Tuning a minibinder against a winged helix-turn-helix protein

The target, from a winged helix-turn-helix domain-containing protein: MKRGRPAIRNLMHDTILSVLTETQVPLTVSNLARFASEKTGRVLSWNTAQKYVQELVEVNKVQPITLPHSKEPGKEGLTVYTLKK

The starting design, a 93-residue minibinder: QTIAKEFFKFLKKNKKLRKLEIEKAEEYFGGKKEAEEFMSEESLSKFPEEILKRQLDLYKELYEKSKFFSEEQVLFGIAEQQVATYLYLKLQQ

The two are predicted to dock like this:
């Protein structure tokens, strides 16, 4: 079980919230990672971005919206994330 | 409908990124005309929802495999977000 450094985790949490505020569009994990990486100059991997945005969901700052998905086995729908009101 | 319209408006105003997007997509989609069709809001309404879902999964995979900060990563991220936004707006209706 790994944790990011608290300062970097907090930076990325704040950056993700800023990205959602500035774009006003529910974003995929890919684009959260991309925009957060651009804003901080630090690479935020897809897996780490997913972890951080899920942490923001757990504390009710971000809302997940699951998009329709195919019925194929082993494939789940894509989720987009927006600010919780 | 405002969210998709604002996203496409942003892409249109960023002429250098749009030109790069089309140039990189040409090989992937088999021609400049095809690339422009797949990267337009009108093409999203032409494809069945199941095809769009598969495109979404493909763009996500291509993004994940792209080198960070590369032109390809930006292209696949934009394409993924276009499809995701369209599906989200359909869900709202």
């Amino acid at each position: 079980m790994k944790r990011g450094r608290p300062a970097i985790r907090n930076l990325m949490h704040d950056t993700i919230l800023s990205v959602l505020t500035e774009t006003q569009v529910p974003l995929t994990v890919s684009n959260l990672a991309r925009f957060a990486s651009e804003k901080t100059g630090r690479v935020l991997s897809w897996n780490t971005a997913q972890k951080y945005v899920q942490e923001l969901v757990e504390v009710n700052k971000v809302q997940p919206i699951t998009l329709p998905h195919s019925k194929e086995p082993g494939k789940e729908g894509l989720t987009v994330y927006t600010l919780k009101k | 409908q405002t969210i998709a319209k604002e996203f496409f408006k942003f892409l249109k105003k960023n002429k250098k990124l749009r030109k790069l997007e089309i140039e990189k997509a040409e090989e992937y989609f088999g021609g400049k005309k095809e690339a422009e069709e797949f990267m337009s809001e009108e093409s999203l309404s032409k494809f069945p929802e199941e095809i769009l879902k598969r495109q979404l999964d493909l763009y996500k995979e291509l993004y994940e495999k792209s080198k960070f900060f590369s032109e390809e990563q930006v292209l696949f991220g934009i394409a993924e977000q276009q499809v995701a936004t369209y599906l989200y707006l359909k869900l709202q209706q």

The starting design lies across the target's Val25 to Thr28 loop, the adjoining helix bearing Asn31, Arg34 and Ser37, and another loop around Leu67 and Pro68. Binder helices 5 and 6 and the loop between them supply most of the contacts.

Every structure and outcome here is computed, with nothing measured in a lab. Each mutant is made from and compared with the working design, the best so far. Residues are the binder's unless marked as the target's.

What does Glu49Ala do in helix 5?

Result: It scores far below the starting design and is dropped. Glu49 only grazes target Pro68, yet the mutant has no reliable predicted placement. That contact doesn't explain so large a loss.

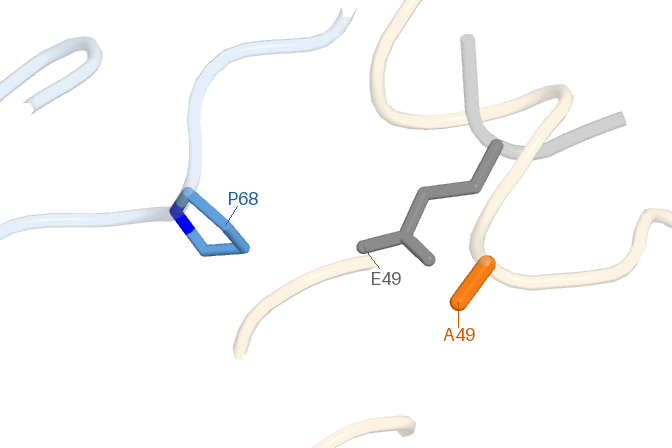
Glu49Ala near target Pro68, with the old side chain gray, the new one orange and the target blue. Each close-up shows one of several predicted models, with close polar atoms joined by dashes; the text follows the consensus of the predictions, so the two can differ.

How does Tyr88Ile fare in helix 6?

Result: It ranks far lower and is discarded. Tyr88 rests against target Pro26 and Ile65, while the mutant's placement is uncertain. The shorter, branched isoleucine probably cannot span the surface that the ring covers.

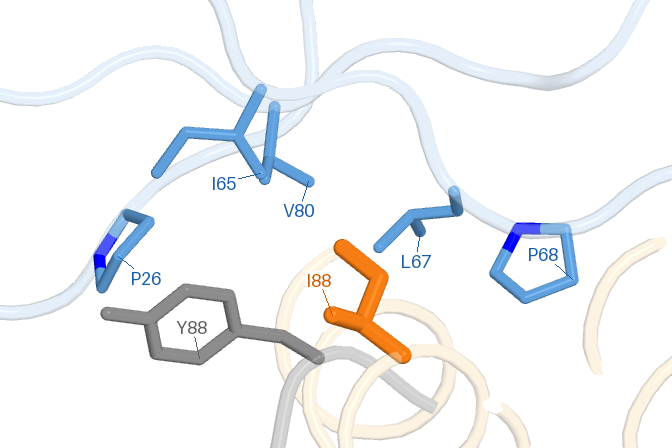
Tyr88Ile beside target Pro26, Ile65 and Leu67.

What about Glu64Leu/Glu80Gln?

Result: The pair underperforms badly in silico and is dropped. Glu64 in helix 5 touches target Trp46, and Glu80 in helix 6 hydrogen-bonds to target Thr28, Ser30 and Asn31. With both charges gone, no convincing complex forms. Glutamine may accept those bonds less well, but either replacement could be responsible.

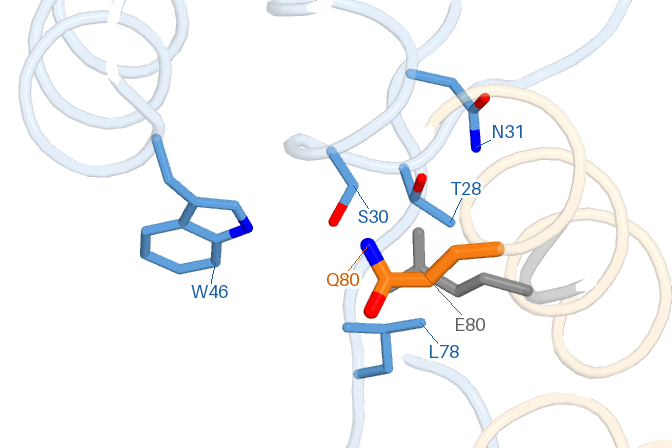
Glu80Gln among target Thr28, Ser30 and Asn31.

What happens with Arg54Trp/Glu80Leu?

Result: It is predicted to destabilize the complex greatly and is rejected. Arg54 in helix 5 forms a salt bridge with target Glu72. Tryptophan cannot keep that bridge, nor leucine the hydrogen bonds of Glu80, and the binder's position becomes uncertain.

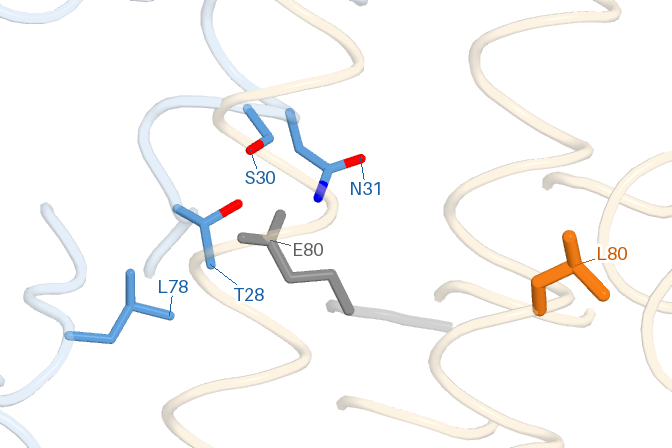
Glu80Leu facing target Thr28, Ser30 and Asn31.

How does Lys53Asn/Glu80His compare?

Result: It scores far below the working design and is set aside. Lys53 in helix 5 lies along target Pro68 to Ser70, bonding to the target's His69 backbone, whereas the mutant has no dependable placement. All these Glu80 mutants suggest that the carboxylate matters, though none changes it alone.

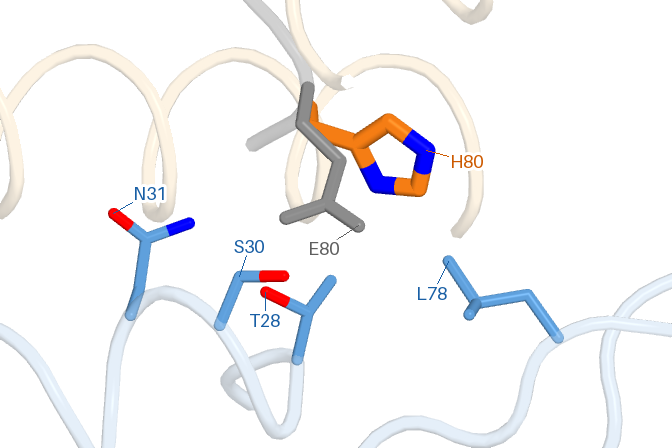
Glu80His with target Thr28, Ser30 and Asn31.

What does Phe29Leu/Phe68Leu do?

Result: It ranks higher and becomes the working design. In the loop, Phe68 touches target Val43 and Leu44. Leu68 instead nestles against target Ser37, Glu38, Gly41 and Val43, its backbone bonding to that glutamate. In helix 2, Leu29 brushes target Ser70 and Lys71, where Phe29 has no lasting contact.

The binder also shifts: Tyr28 meets target His69 and Leu78, while Lys53 leaves target Pro68 and His69. Leucine at 68 may fit the end of the target helix better, but this pair cannot apportion credit.

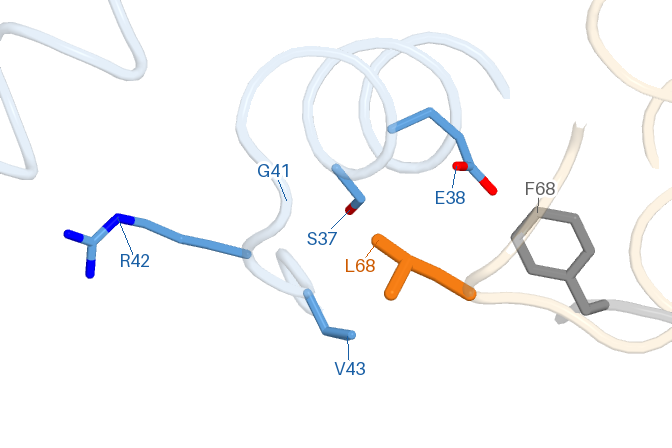
Phe68Leu beside target Ser37, Glu38, Gly41 and Val43.

How does Arg54Asn/Leu68Tyr fare?

Result: It ranks far lower and is not kept. Arg54 now touches target Gln24 and bonds to the target's Glu22 backbone, and the mutant finds no clear placement. Asparagine may be too short, or tyrosine too bulky for leucine's niche.

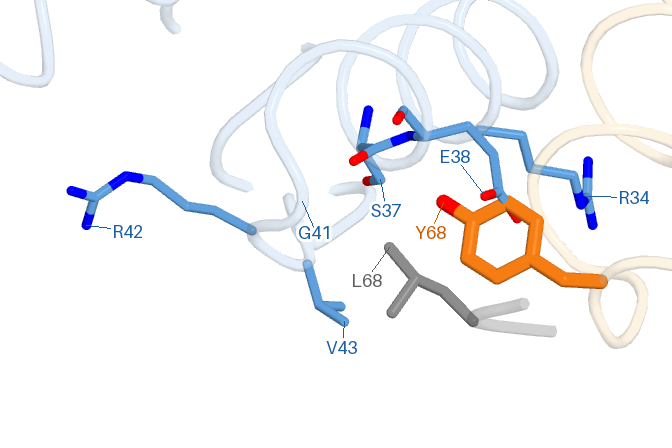
Leu68Tyr near target Ser37, Glu38 and Val43.

What about Leu68His/Gln81Val?

Result: It underperforms severely in silico and is dropped. Gln81 in helix 6 hydrogen-bonds to target Asn31 and the backbone of target Pro26 and Thr28, which valine's side chain cannot do. Histidine also puts a polar ring in leucine's niche, and no reliable complex emerges.

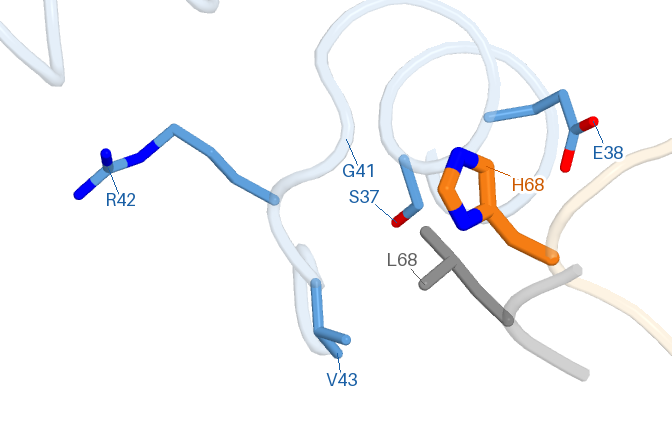
Leu68His near target Ser37, Glu38 and Val43.

What comes of Leu58Tyr/Gln81Thr?

Result: The mutant scores far below the working design and is discarded. Leu58 in helix 5 sits against target Thr23 and Phe35, where tyrosine may crowd. Threonine is polar but probably too short for the bonds of Gln81. The new placement is too uncertain to tell.

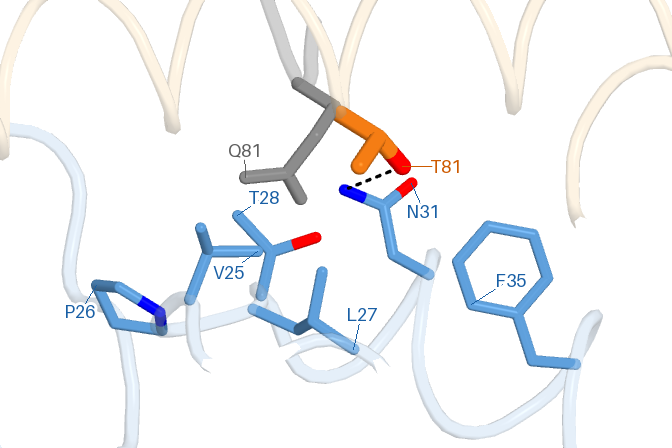
Gln81Thr among target Pro26, Thr28 and Asn31.

What does Glu21Leu do in helix 2?

Result: It scores above the working design and is carried forward. Neither residue keeps contact with the target, and the Glu26 backbone loses a bond to target Lys71. The contacts don't explain the gain, which may arise within the binder's fold.

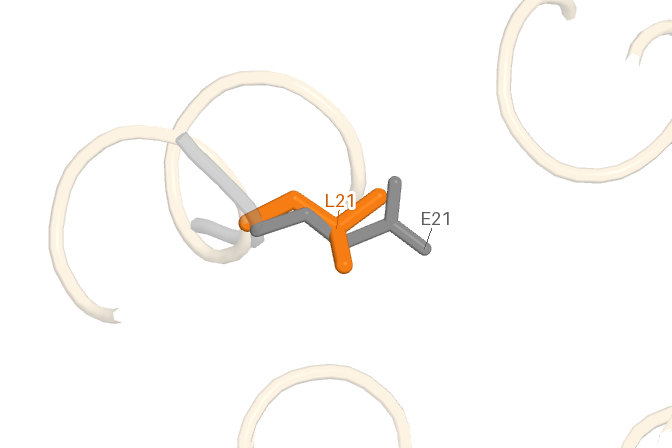
Glu21Leu, with no target residue close enough to draw.

How does Gln73Ala/Leu91Met fare in helix 6?

Result: It is predicted to destabilize the complex sharply and is rejected. Leu91 touches target Pro68 and Gln73 bonds to target Arg34, but the mutant cannot be placed reliably. That bond uses the binder's backbone, which alanine retains, so the cause is unclear.

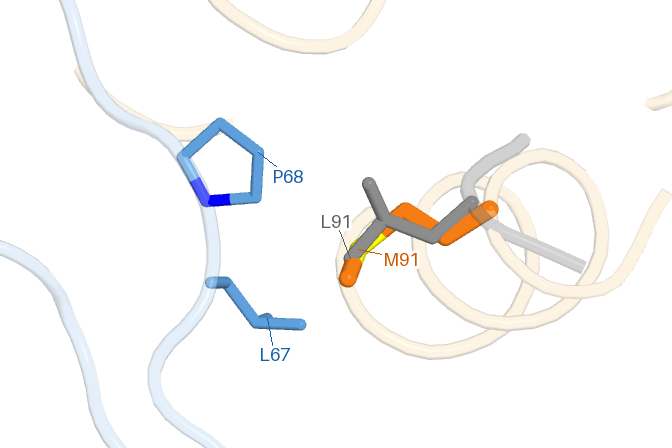
Leu91Met beside target Leu67 and Pro68.

What happens with Leu29Gln/Val74Met?

Result: It ranks about level, and the working design stays. Leu29 grazes target Ser70, and Val74 in helix 6 grazes target Arg34. Both touches disappear while Glu61 meets target Phe35, suggesting that these fringe contacts contribute little.

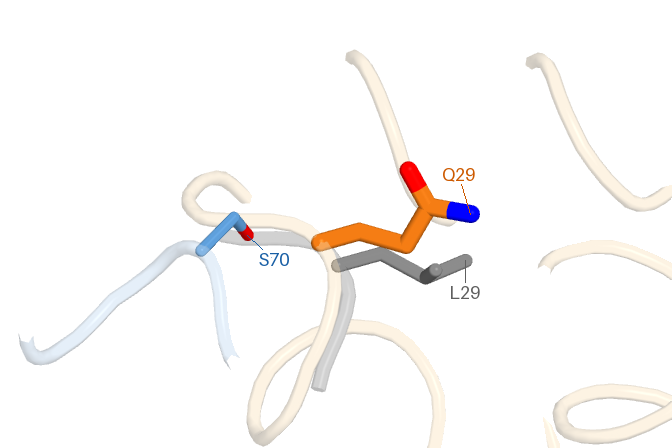
Leu29Gln near target Ser70.

How does Gln55Met/Leu68Tyr compare?

Result: It ranks far lower and is dropped. Position 55 in helix 5 loses a faint contact with target Val25, and Tyr68 holds none of leucine's contacts. The binder shifts, pulling Tyr28 off target His69 and Leu78, perhaps because the ring at 68 does not fit.

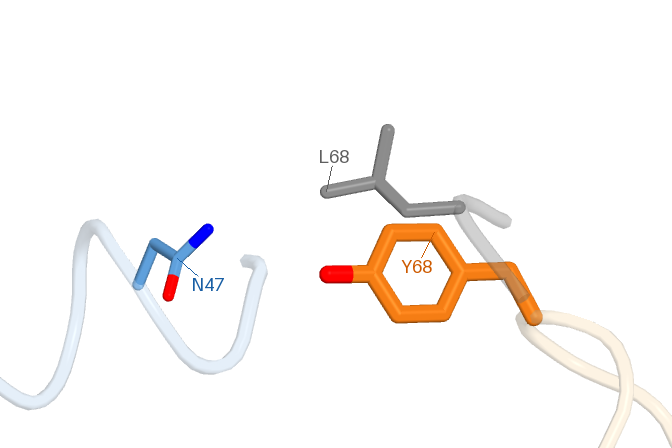
Leu68Tyr with target Asn47.

What does Leu68Phe do alone?

Result: This reversion scores far below the working design, so leucine stays. Phe68 returns to target Val43 and Leu44, and the binder shifts, regaining some starting contacts and losing those of Tyr28. This isolates position 68, whose side chain appears to steer how the whole binder sits.

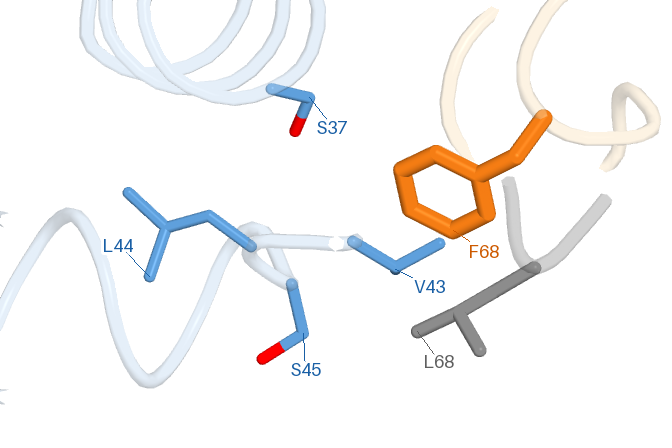
Leu68Phe beside target Ser37, Val43 and Leu44.

What about Arg54Lys?

Result: It performs about the same in silico and is not adopted. Both side chains lie against target Gln24, so one long, positive residue seems to serve as well as the other.

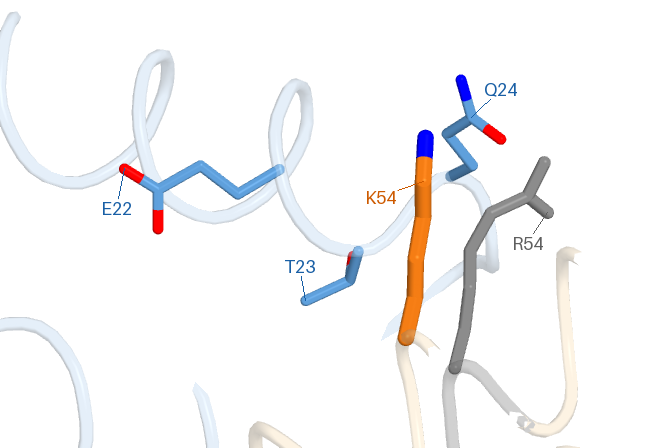
Arg54Lys near target Glu22, Thr23 and Gln24.

What comes of Gln81Lys/Leu87Ala?

Result: It underperforms heavily in silico and is discarded. Lys81 touches target Thr23, Leu27, Asn31 and Phe35 but makes none of glutamine's hydrogen bonds. Further along helix 6, Ala87 scarcely reaches target Leu67, which Leu87 covers, and Tyr88 trades target Ile65 for Leu67. Lost bonds, lost packing or both could be responsible.

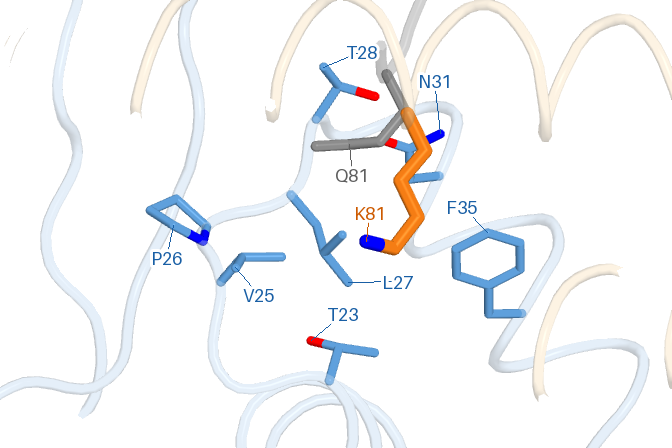
Gln81Lys among target Thr23, Leu27, Asn31 and Phe35.

How does Arg54Lys/Leu58Glu fare?

Result: It is predicted to stabilize the complex and becomes the working design. Position 54 moves from target Gln24 to brush target Glu22, while Glu58 keeps target Phe35 but leaves target Thr23. Hydrogen bonds from Leu68 to target Glu38 and from Gln81 to target Asn31 lapse.

Since Arg54Lys alone is neutral, Glu58 probably supplies the gain, at least alongside Lys54. Its charge may suit target Arg34, although no salt bridge appears in this mutant.

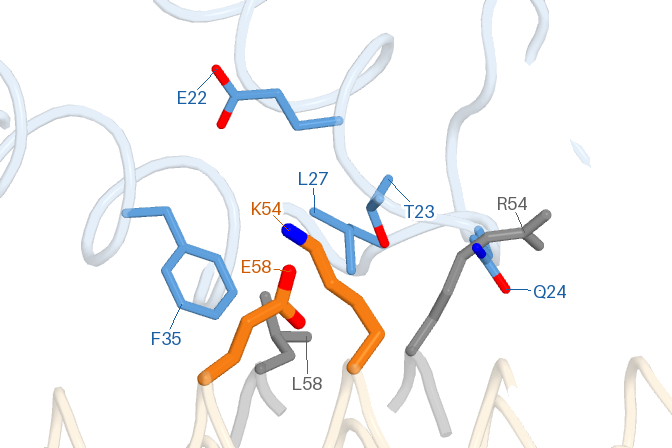
Arg54Lys/Leu58Glu facing target Glu22, Thr23, Gln24 and Phe35.

What does Lys24Leu/Leu91Val do?

Result: It outperforms the working design in silico and is kept. Position 24 in helix 2 has no lasting target contact either way, and Val91 touches target Pro68 as leucine does. Elsewhere, Glu27 gains a hydrogen bond to target His69 and a salt bridge to target Lys75, and Pro48 meets target Val25. Some contacts with target Arg34, Glu38 and Val43 are lost. The benefit looks indirect and cannot be assigned to either replacement.

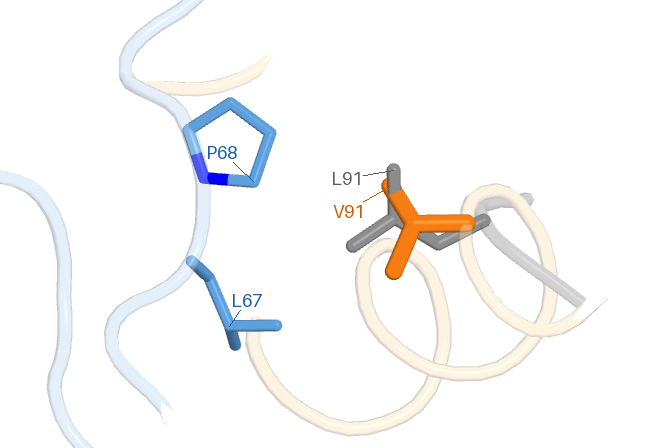
Leu91Val beside target Leu67 and Pro68.

The best design carries Glu21Leu/Lys24Leu/Phe29Leu/Arg54Lys/Leu58Glu/Phe68Leu/Leu91Val and ranks far higher than the start, with a confidently predicted interface.

Its sequence: QTIAKEFFKFLKKNKKLRKLLIELAEEYLGGKKEAEEFMSEESLSKFPEEILKKQLDEYKELYEKSKLFSEEQVLFGIAEQQVATYLYLKVQQ

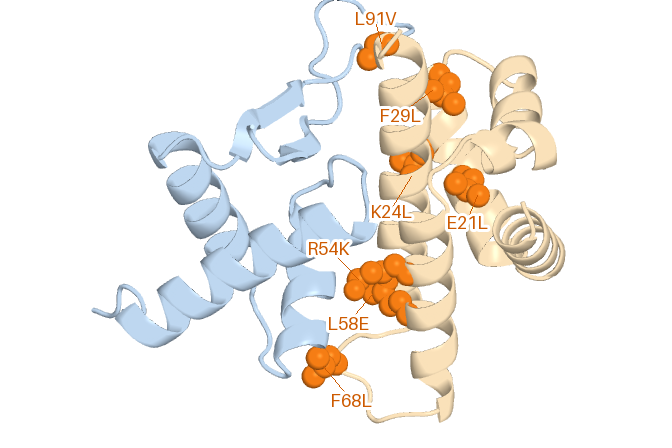
The final complex, with the target pale blue, the binder pale orange and the changed side chains as orange spheres.

What does this target want from a binder? The predictions favor a polar center on helix 6, with Glu80 bonding to target Thr28 and Gln81 to the backbone of target Pro26 and Thr28. Beside it they favor nonpolar packing: the Tyr88 ring on target Pro26 and Ile65, Leu87 on target Leu67, and valine or leucine at 91 on target Pro68.

On the flanks, the best model pairs opposite charges, with Lys54 at target Glu22, Glu58 at target Arg34 and Glu27 at target Lys75. Leucine at 68 appears to support the orientation that lays Tyr28 against target His69 and Leu78.

The predictions argue most directly against phenylalanine at 68 and isoleucine at 88, and also against alanine at 49, for no evident reason. They disfavor other rings at 68 and replacing Glu80 or Gln81 too, though that evidence comes only from paired replacements.